Scientist: The target is a 2Fe-2S ferredoxin, with this sequence: MPKIVILPHQDLCPDGAVLEANSGETILDAALRNGIEIEHACEKSCACTTCHCIVREGFDSLPESSEQEDDMLDKAWGLEPESRLSCQARVTDEDLVVEIPRYTINHAREH

The starting binder is: SRRLRRIKRLLEELLEELEERAKSVEDFEEIIEKFLERFEKVLSPRHLEKFKKLAKAMLKMMERRGGKLNMKQMRRHFKRFHKYVARNQ

The two are predicted to dock like this:
Amino acid sequence: MPKIVILPHQDLCPDGAVLEANSGETILDAALRNGIEIEHACEKSCACTTCHCIVREGFDSLPESSEQEDDMLDKAWGLEPESRLSCQARVTDEDLVVEIPRYTINHAREH
Amino acid sequence: SRRLRRIKRLLEELLEELEERAKSVEDFEEIIEKFLERFEKVLSPRHLEKFKKLAKAMLKMMERRGGKLNMKQMRRHFKRFHKYVARNQ
């Protein structure tokens, strides 16, 4: 089973986490199943950037992002070349190291 | 800024050369190495390392596709890199 290493995140996992993922499972679903509550305001519909993550290792192992994901990612604060929407990025057979951004463009999602 | 425009032009030149001349993994590596010297003059050490990491990821993706580049995805990755540099000058 591939593993996802989540880098330390002050609010979600201060010491980081190591998750076991199922092949074909999204990064978001694996995180949620393990109590790491990455924001997903659009309910995984690829219509927001709150589930933005940066795949520090294993980026090239992920299925290529769709045009819809890429269009949405282009709006993300803190966008990096290895950025993905965690609700869309499906784990294959390789391990990942994932960083969750500390801030999004709209920090006040409950406004 | 003038520096950001130079970086954008270098990325565009790199894309053009990759599209025209990168017929193999070896071609890709040679072209990237040629441009690294130019990028070193305009990118901070931090941004240069990010570019190198991106280039390695693209090389691995090319290898997985049997030595073929996806130029649409390549342009997308470079656009994101340029935005990243602009935001983190």
């Amino acid at each position: 089973m591939p593993k996802i290493v989540i880098l330390p995140h002050q609010d979600l996992c201060p010491d980081g986490a190591v998750l076991e993922a199922n092949s074909g499972e999204t990064i978001l679903d694996a995180a949620l199943r393990n109590g790491i509550e990455i924001e997903h305001a659009c309910e995984k519909s690829c219509a927001c950037t709150t589930c933005h993550c940066i795949v520090r290792e294993g980026f090239d192992s992920l299925p290529e992002s769709s045009e819809q994901e890429d269009d949405m990612l282009d709006k993300a604060w803190g966008l990096e070349p290895e950025s993905r929407l965690s609700c869309q990025a499906r784990v294959t057979d390789e391990d990942l190291v994932v960083e969750i951004p500390r801030y999004t463009i709209n920090h006040a999602r409950e406004h | 800024s003038r520096r950001l425009r130079r970086i954008k032009r270098l990325l565009e030149e790199l894309l053009e050369e990759l599209e025209e001349r990168a017929k193999s993994v070896e071609d890709f590596e040679e072209i990237i190495e040629k441009f690294l010297e130019r990028f070193e003059k305009v990118l901070s050490p931090r941004h240069l390392e990010k570019f190198k990491k991106l280039a390695k990821a693209m090389l691995k993706m090319m290898e997985r596709r049997g030595g073929k580049l996806n130029m649409k995805q390549m342009r997308r990755h470079f656009k994101r890199f340029h935005k990243y540099v602009a935001r983190n000058q």

All structures and outcomes here are computed, not measured.

Would the L54D variant be preferred over its parent, the best design so far, for engaging the target?

Colleague: No, the parent is predicted to bind better. L54, in the binder's third helix, rests against P81 in a target loop. With aspartate there, no reliable pose emerges. A proline ring offers a nonpolar surface, so replacing its leucine partner with a charge is probably a poor match.

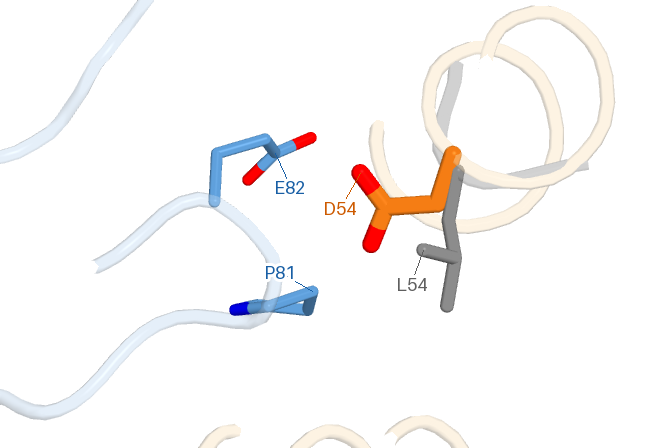
L54D laid onto the parent's pose near target P81 and E82, with the old side chain gray, the new one orange and target residues blue. Here and below, any dashes link polar atoms that lie close in one sampled model; the description keeps to bonds found in a majority of the models.

Scientist: Does the R87G variant outperform the parent at binding?

Colleague: No, they are predicted to perform alike, so the parent stays. R87, in the binder's fourth helix, hydrogen bonds to the backbone of target L79. Glycine makes no lasting contact, and the bond between binder N70 and target E64 also disappears. Neither bond seems essential.

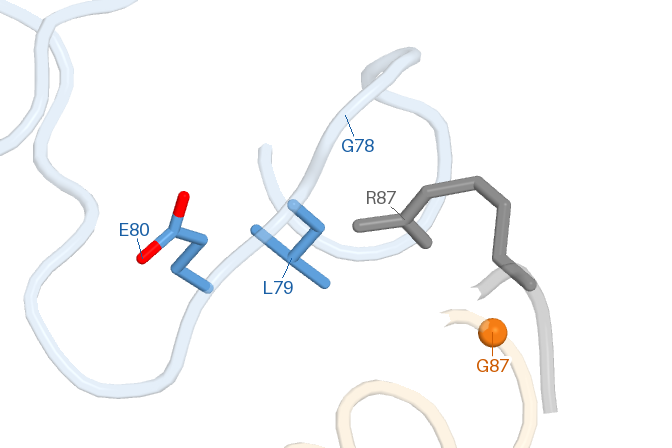
R87G beside target G78, L79 and E80.

Scientist: Is K53L a poorer binder than the parent?

Colleague: Yes, it is modelled as a poorer binder. K53, in the third helix, donates a hydrogen bond to the backbone of R56 in a target strand. Leucine's side chain cannot do that, and the variant's placement becomes uncertain. That suggests this spot needs a polar tip.

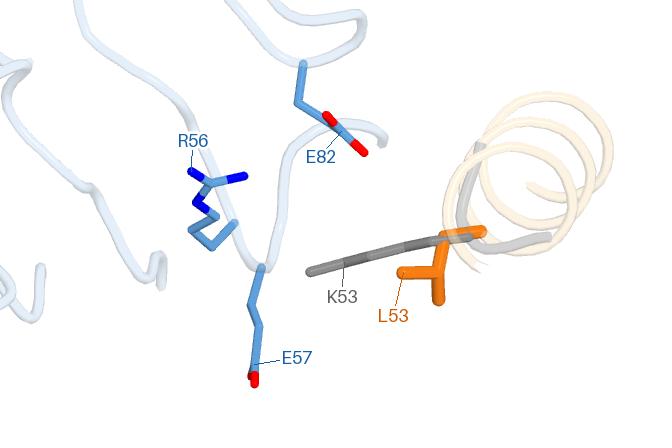
K53L with target R56, E57 and E82.

Scientist: Which direction does affinity move with R87K?

Colleague: Nowhere; the predicted affinity stays put, and the edit is not kept. Lysine preserves the charge but loses arginine's bond to the target's L79 backbone, finding no stable partner. Elsewhere, binder M61 comes to rest on target F59. With glycine tolerated too, position 87 appears to contribute little.

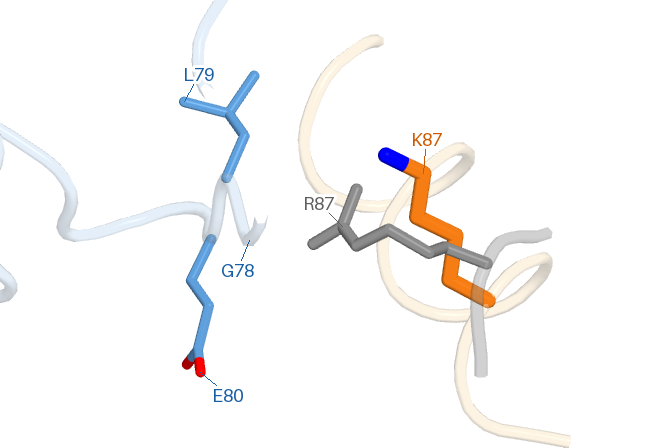
R87K near target G78, L79 and E80.

Scientist: Tell me whether R76Q loses or gains affinity relative to the parent.

Colleague: It loses predicted affinity. R76, in the binder's fourth helix, lies against D70 in a target helix and forms a salt bridge with it. Glutamine can hydrogen bond, but it is shorter and neutral, and the variant has no dependable pose. The missing positive charge is a likely cause.

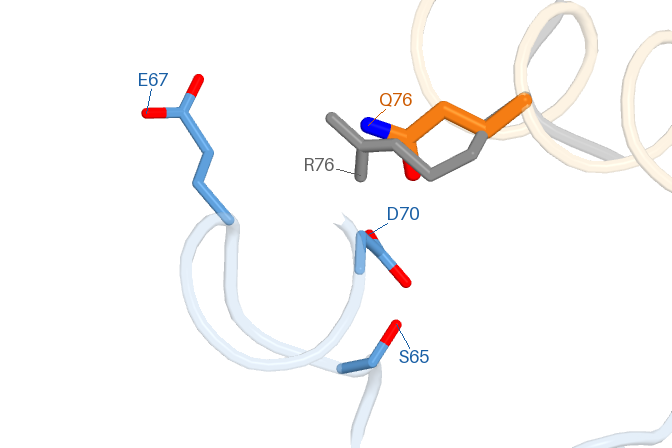
R76Q laid onto the parent's pose, with target S65, E67 and D70.

Scientist: Does R80E retain less affinity than the parent?

Colleague: Yes, it is expected to retain less. Binder R80 sits one helical turn beyond R76, forming salt bridges with target D70 and D74 while packing against target L73 and L79. Glutamate would put a negative charge beside those aspartates and offer less chain to the leucines. Either could explain why no convincing complex is found.

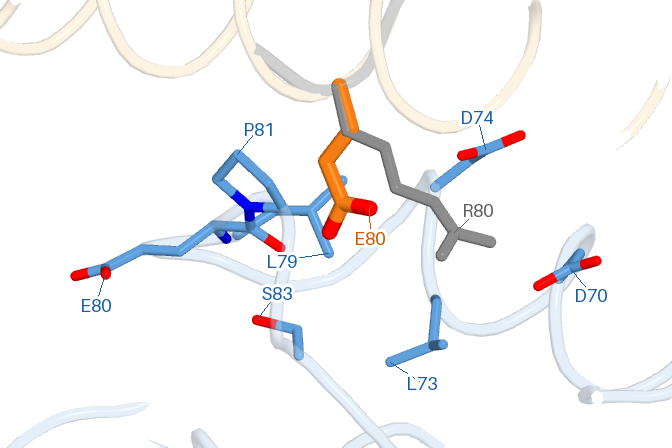
R80E laid onto the parent's pose among target D70, L73, D74, L79, E80, P81 and S83.

Scientist: Would Q73A be preferred over the parent for engaging the target?

Colleague: No; neither is predicted to bind better, so the parent remains. Q73, in the fourth helix, hydrogen bonds to the backbone of S65 in a target loop. Alanine gives that up and only grazes target E64. The bond may be worth little because water can satisfy the same groups when it is absent.

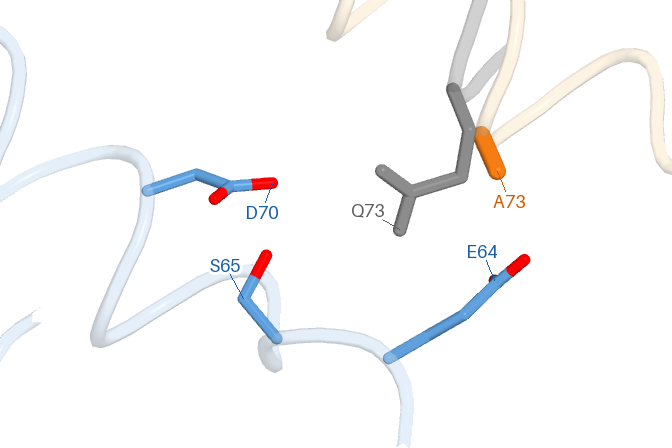
Q73A next to target E64, S65 and D70.

Scientist: Does L54Y outperform the parent?

Colleague: No, it underperforms in the prediction, with no trustworthy pose to inspect. Aromatic rings often stack well on proline, but tyrosine does not stand in for leucine against target P81. Taken with aspartate, this suggests that the parent prefers a moderately sized nonpolar side chain here, whether for the contact or for the binder's own packing.

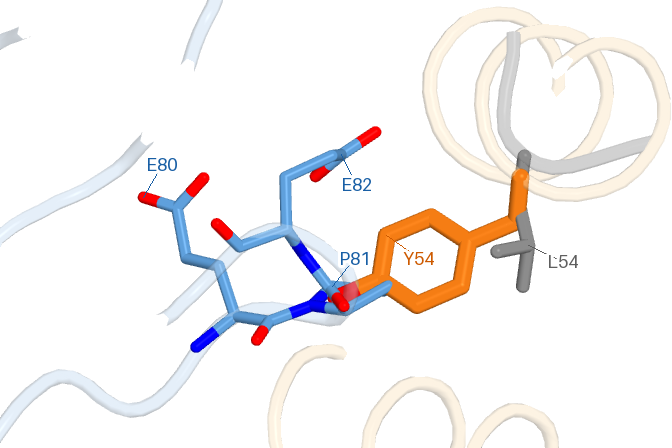
L54Y laid onto the parent's pose, with target E80, P81 and E82.

Scientist: Is R80H a poorer binder than the parent?

Colleague: Yes, a poorer one by prediction, and its position on the target is unresolved. Histidine is short and mostly uncharged at neutral pH. It probably cannot pair with target D70 and D74 while also covering L73 and L79, as arginine does. Simply avoiding a negative charge at binder position 80 is not enough.

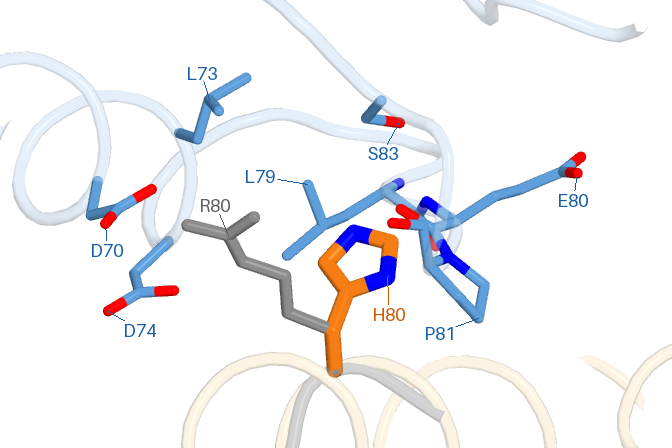
R80H laid onto the parent's pose, surrounded by target D70, L73, D74, L79, E80, P81 and S83.

Scientist: Which way does affinity move with R76W?

Colleague: Downward, as computed. Tryptophan has plenty of surface for packing, but it cannot reproduce arginine's salt bridge to target D70, and no clear binding arrangement results. As with glutamine, the loss of charge seems to matter, and bulk does not compensate.

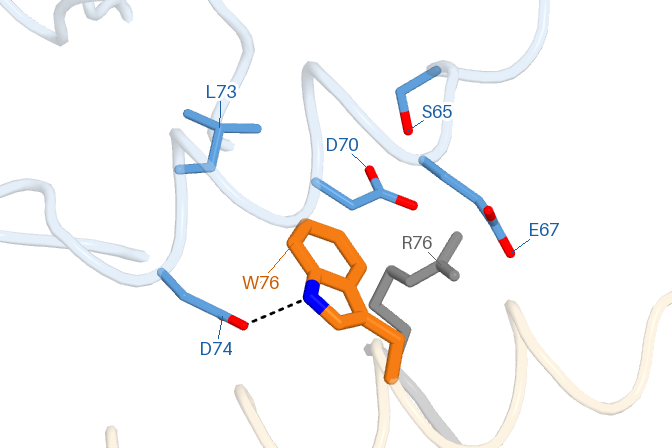
R76W with target S65, E67, D70, L73 and D74.

Scientist: Does R80K lose or gain affinity relative to the parent?

Colleague: It loses affinity in the model and has no reliable pose, despite keeping the positive charge. Arginine's broad, flat guanidinium group can hydrogen bond in several directions, while lysine ends in a compact amine. Since glutamate, histidine and lysine all fall short, I infer that spanning target D70 and D74 beside the leucines takes arginine's shape and reach as well as its charge.

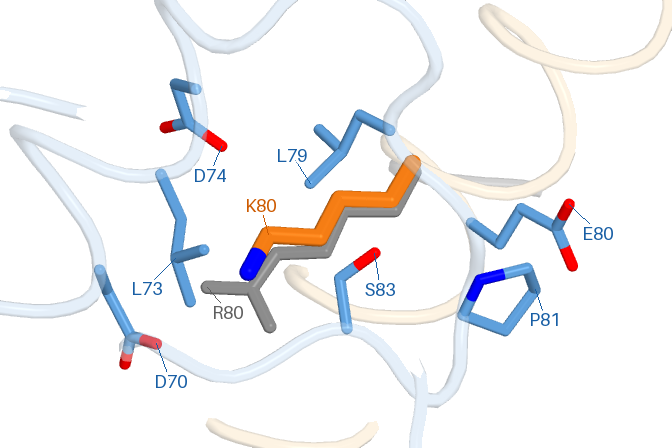
R80K laid onto the parent's pose, alongside target D70, L73, D74, L79, E80, P81 and S83.

Scientist: Does Y84R retain less affinity than the parent?

Colleague: Yes, it retains less predicted affinity. Binder Y84, in the fourth helix, packs against E80 in a target loop. Arginine might seem a natural partner for that glutamate, yet the variant does not settle into a credible complex. The flat ring may supply packing that a flexible, charged chain cannot.

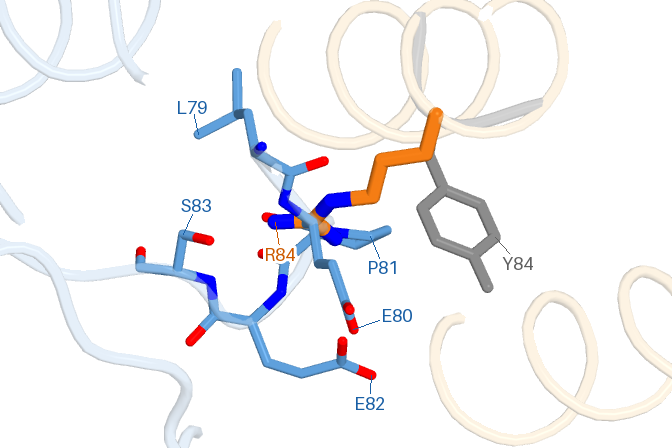
Y84R laid onto the parent's pose, with target L79, E80, P81, E82 and S83.

Scientist: Would R64L be preferred over the parent?

Colleague: No, the parent is expected to bind better. Binder R64, in the third helix, forms salt bridges with target D60 and E94 and leans on target S61. Leucine can offer this polar patch neither charge nor hydrogen bonds, which plausibly accounts for the variant's uncertain placement.

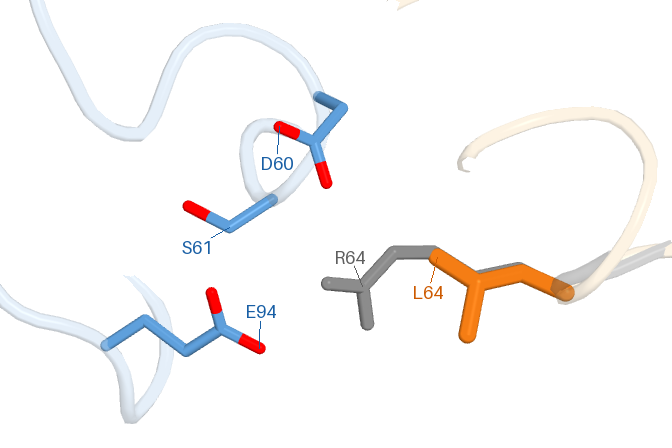
R64L laid onto the parent's pose near target D60, S61 and E94.

Scientist: Does R76E outperform the parent?

Colleague: No, it is predicted to underperform, with no well-defined pose. Glutamate would turn the salt bridge with target D70 into a meeting of like charges. Glutamine, tryptophan and glutamate all remove the positive charge and all fare worse, so that charge is the simplest shared explanation.

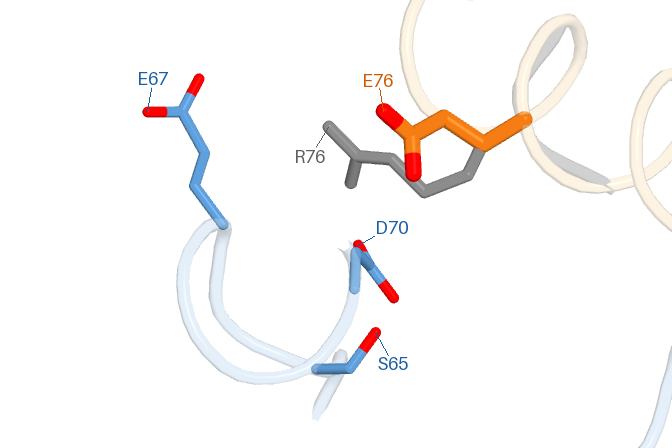
R76E laid onto the parent's pose, with target S65, E67 and D70.

Scientist: Is N70D a poorer binder than the parent?

Colleague: No, it is modelled as an equivalent binder, and the parent is retained. N70, in the loop between the binder's third and fourth helices, hydrogen bonds to target E64. Aspartate loses that bond and places a like charge near the glutamate. Perhaps loop flexibility and surrounding water soften the repulsion.

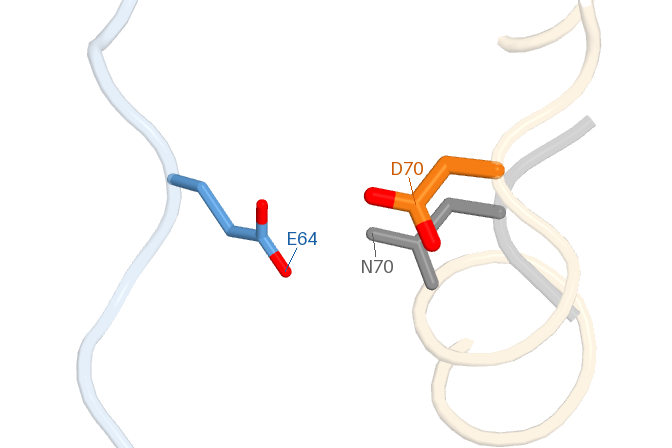
N70D beside target E64.

Scientist: Which direction does affinity move with M61R?

Colleague: Upward, by a large predicted margin, and this variant becomes the parent. M61, in the third helix, packs against target D60 and E64. Arginine keeps only the E64 contact and lies close to target R84, a like charge.

Scientist: How do those contacts account for the result?

Colleague: On their own, they don't, but the surrounding interface rearranges. Binder K56 now packs against target D60 and forms a salt bridge with it, and binder A57 settles on target F59. Meanwhile, binder L54 leaves target P81, and binder R64 loses its salt bridges to D60 and E94. The benefit may come from this new seating of the helix, or from added positive charge facing a largely acidic surface.

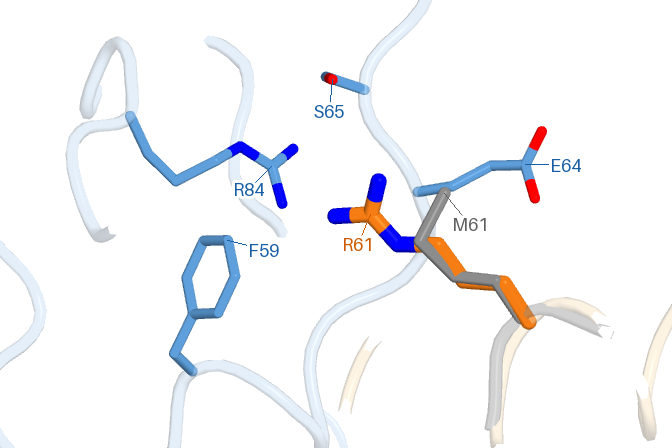
M61R, with the old binder laid onto the new pose, near target F59, E64, S65 and R84.

Scientist: Does K60R lose or gain affinity relative to this new parent?

Colleague: It gains predicted affinity and is carried forward alongside M61R. Binder K60, in the third helix, already packs against target D60 and forms a salt bridge with it. Arginine keeps both interactions and also pairs with target E94, which binder R64 no longer bridges. Elsewhere, binder R80 gains packing against target D70. The wider reach of the guanidinium group probably helps it engage D60 and E94 together.

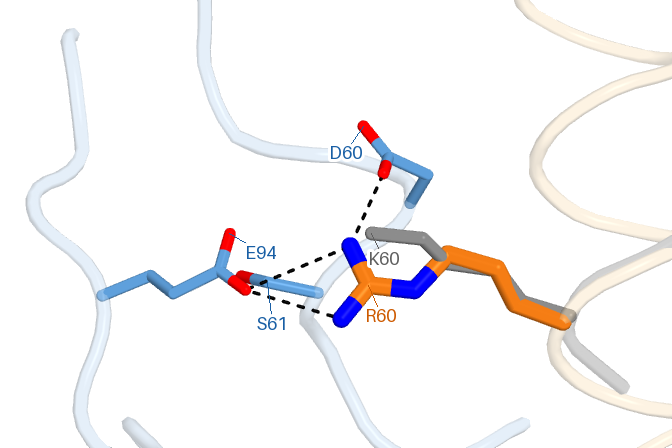
K60R with target D60, S61 and E94.

Scientist: Does K83I retain less affinity than the M61R/K60R parent?

Colleague: Yes, far less by prediction, so it is dropped. Binder K83, in the fourth helix, has no persistent target contact, and isoleucine only brushes target D74 and L79. The larger changes are in the third helix, where binder K56 loses target D60 and binder A57 loses target F59. Binder L54 returns to target P81, and binder R61 packs on D60 and hydrogen bonds to the F59 backbone.

The local contacts don't explain so large a drop. Lysine may help through longer-range attraction, or beta-branched isoleucine may suit the helix less well. Either way, the edit undoes part of the seating that came with M61R.

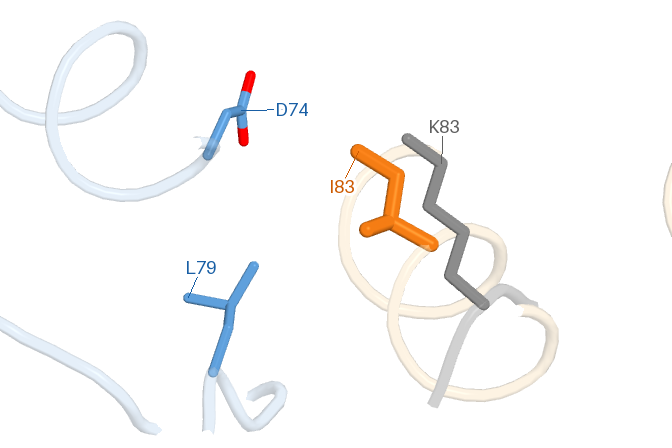
K83I near target D74 and L79.

Scientist: Would A57P be preferred over the parent for engaging the target?

Colleague: No, the parent is predicted to bind far better and stays in place. A57, in the binder's third helix, fits against target F59 and D60. With proline, no dependable pose is found. Proline lacks the backbone amide hydrogen that a helix relies on, so it likely distorts the very segment that presents binder K56, R60 and R61.

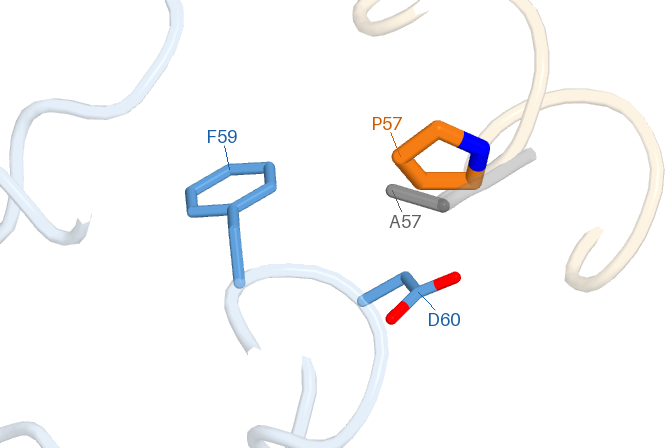
A57P beside target F59 and D60.

Scientist: Which design comes out best overall?

Colleague: The M61R/K60R design, which is predicted to bind far better than the start and has a confidently modelled interface. Its sequence is: SRRLRRIKRLLEELLEELEERAKSVEDFEEIIEKFLERFEKVLSPRHLEKFKKLAKAMLRRMERRGGKLNMKQMRRHFKRFHKYVARNQ

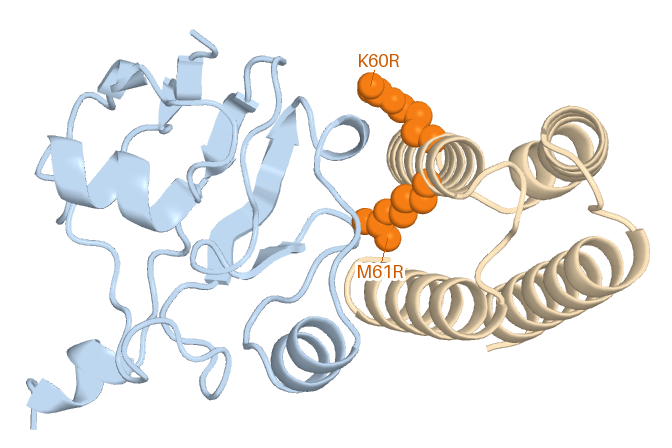
The whole final complex, with the target pale blue, the binder pale orange and the side chains that differ from the start as orange spheres.

Scientist: So what does this target want from a binder?

Colleague: The predictions favor long, positively charged side chains along its acidic surface. On the binder's fourth helix, they favor arginine at 76, which in the final complex pairs with target D70, D71 and D74, and arginine at 80, which joins target D70 and D74 while covering L73 and L79. Binder Y84 supplies a ring against target E80 and P81, and lysine is preferred to isoleucine at 83.

On the third helix, they favor arginine at 60, between target D60 and E94, and at 61, against target E64. Binder K53 and R64 provide hydrogen bonds to the target backbone, and small, helix-friendly A57 fits against target F59. Binder K50, K56, R65 and K72 add salt bridges, though no variant tests them. Positions 70, 73 and 87 tolerate the edits tried.

The predictions argue against removing the charge at binder position 76, replacing arginine at 80 even with lysine, putting leucine at 53 or 64, trading Y84 for arginine, or placing proline at 57. Aspartate and tyrosine at 54 are also disfavored, at least in the starting pose.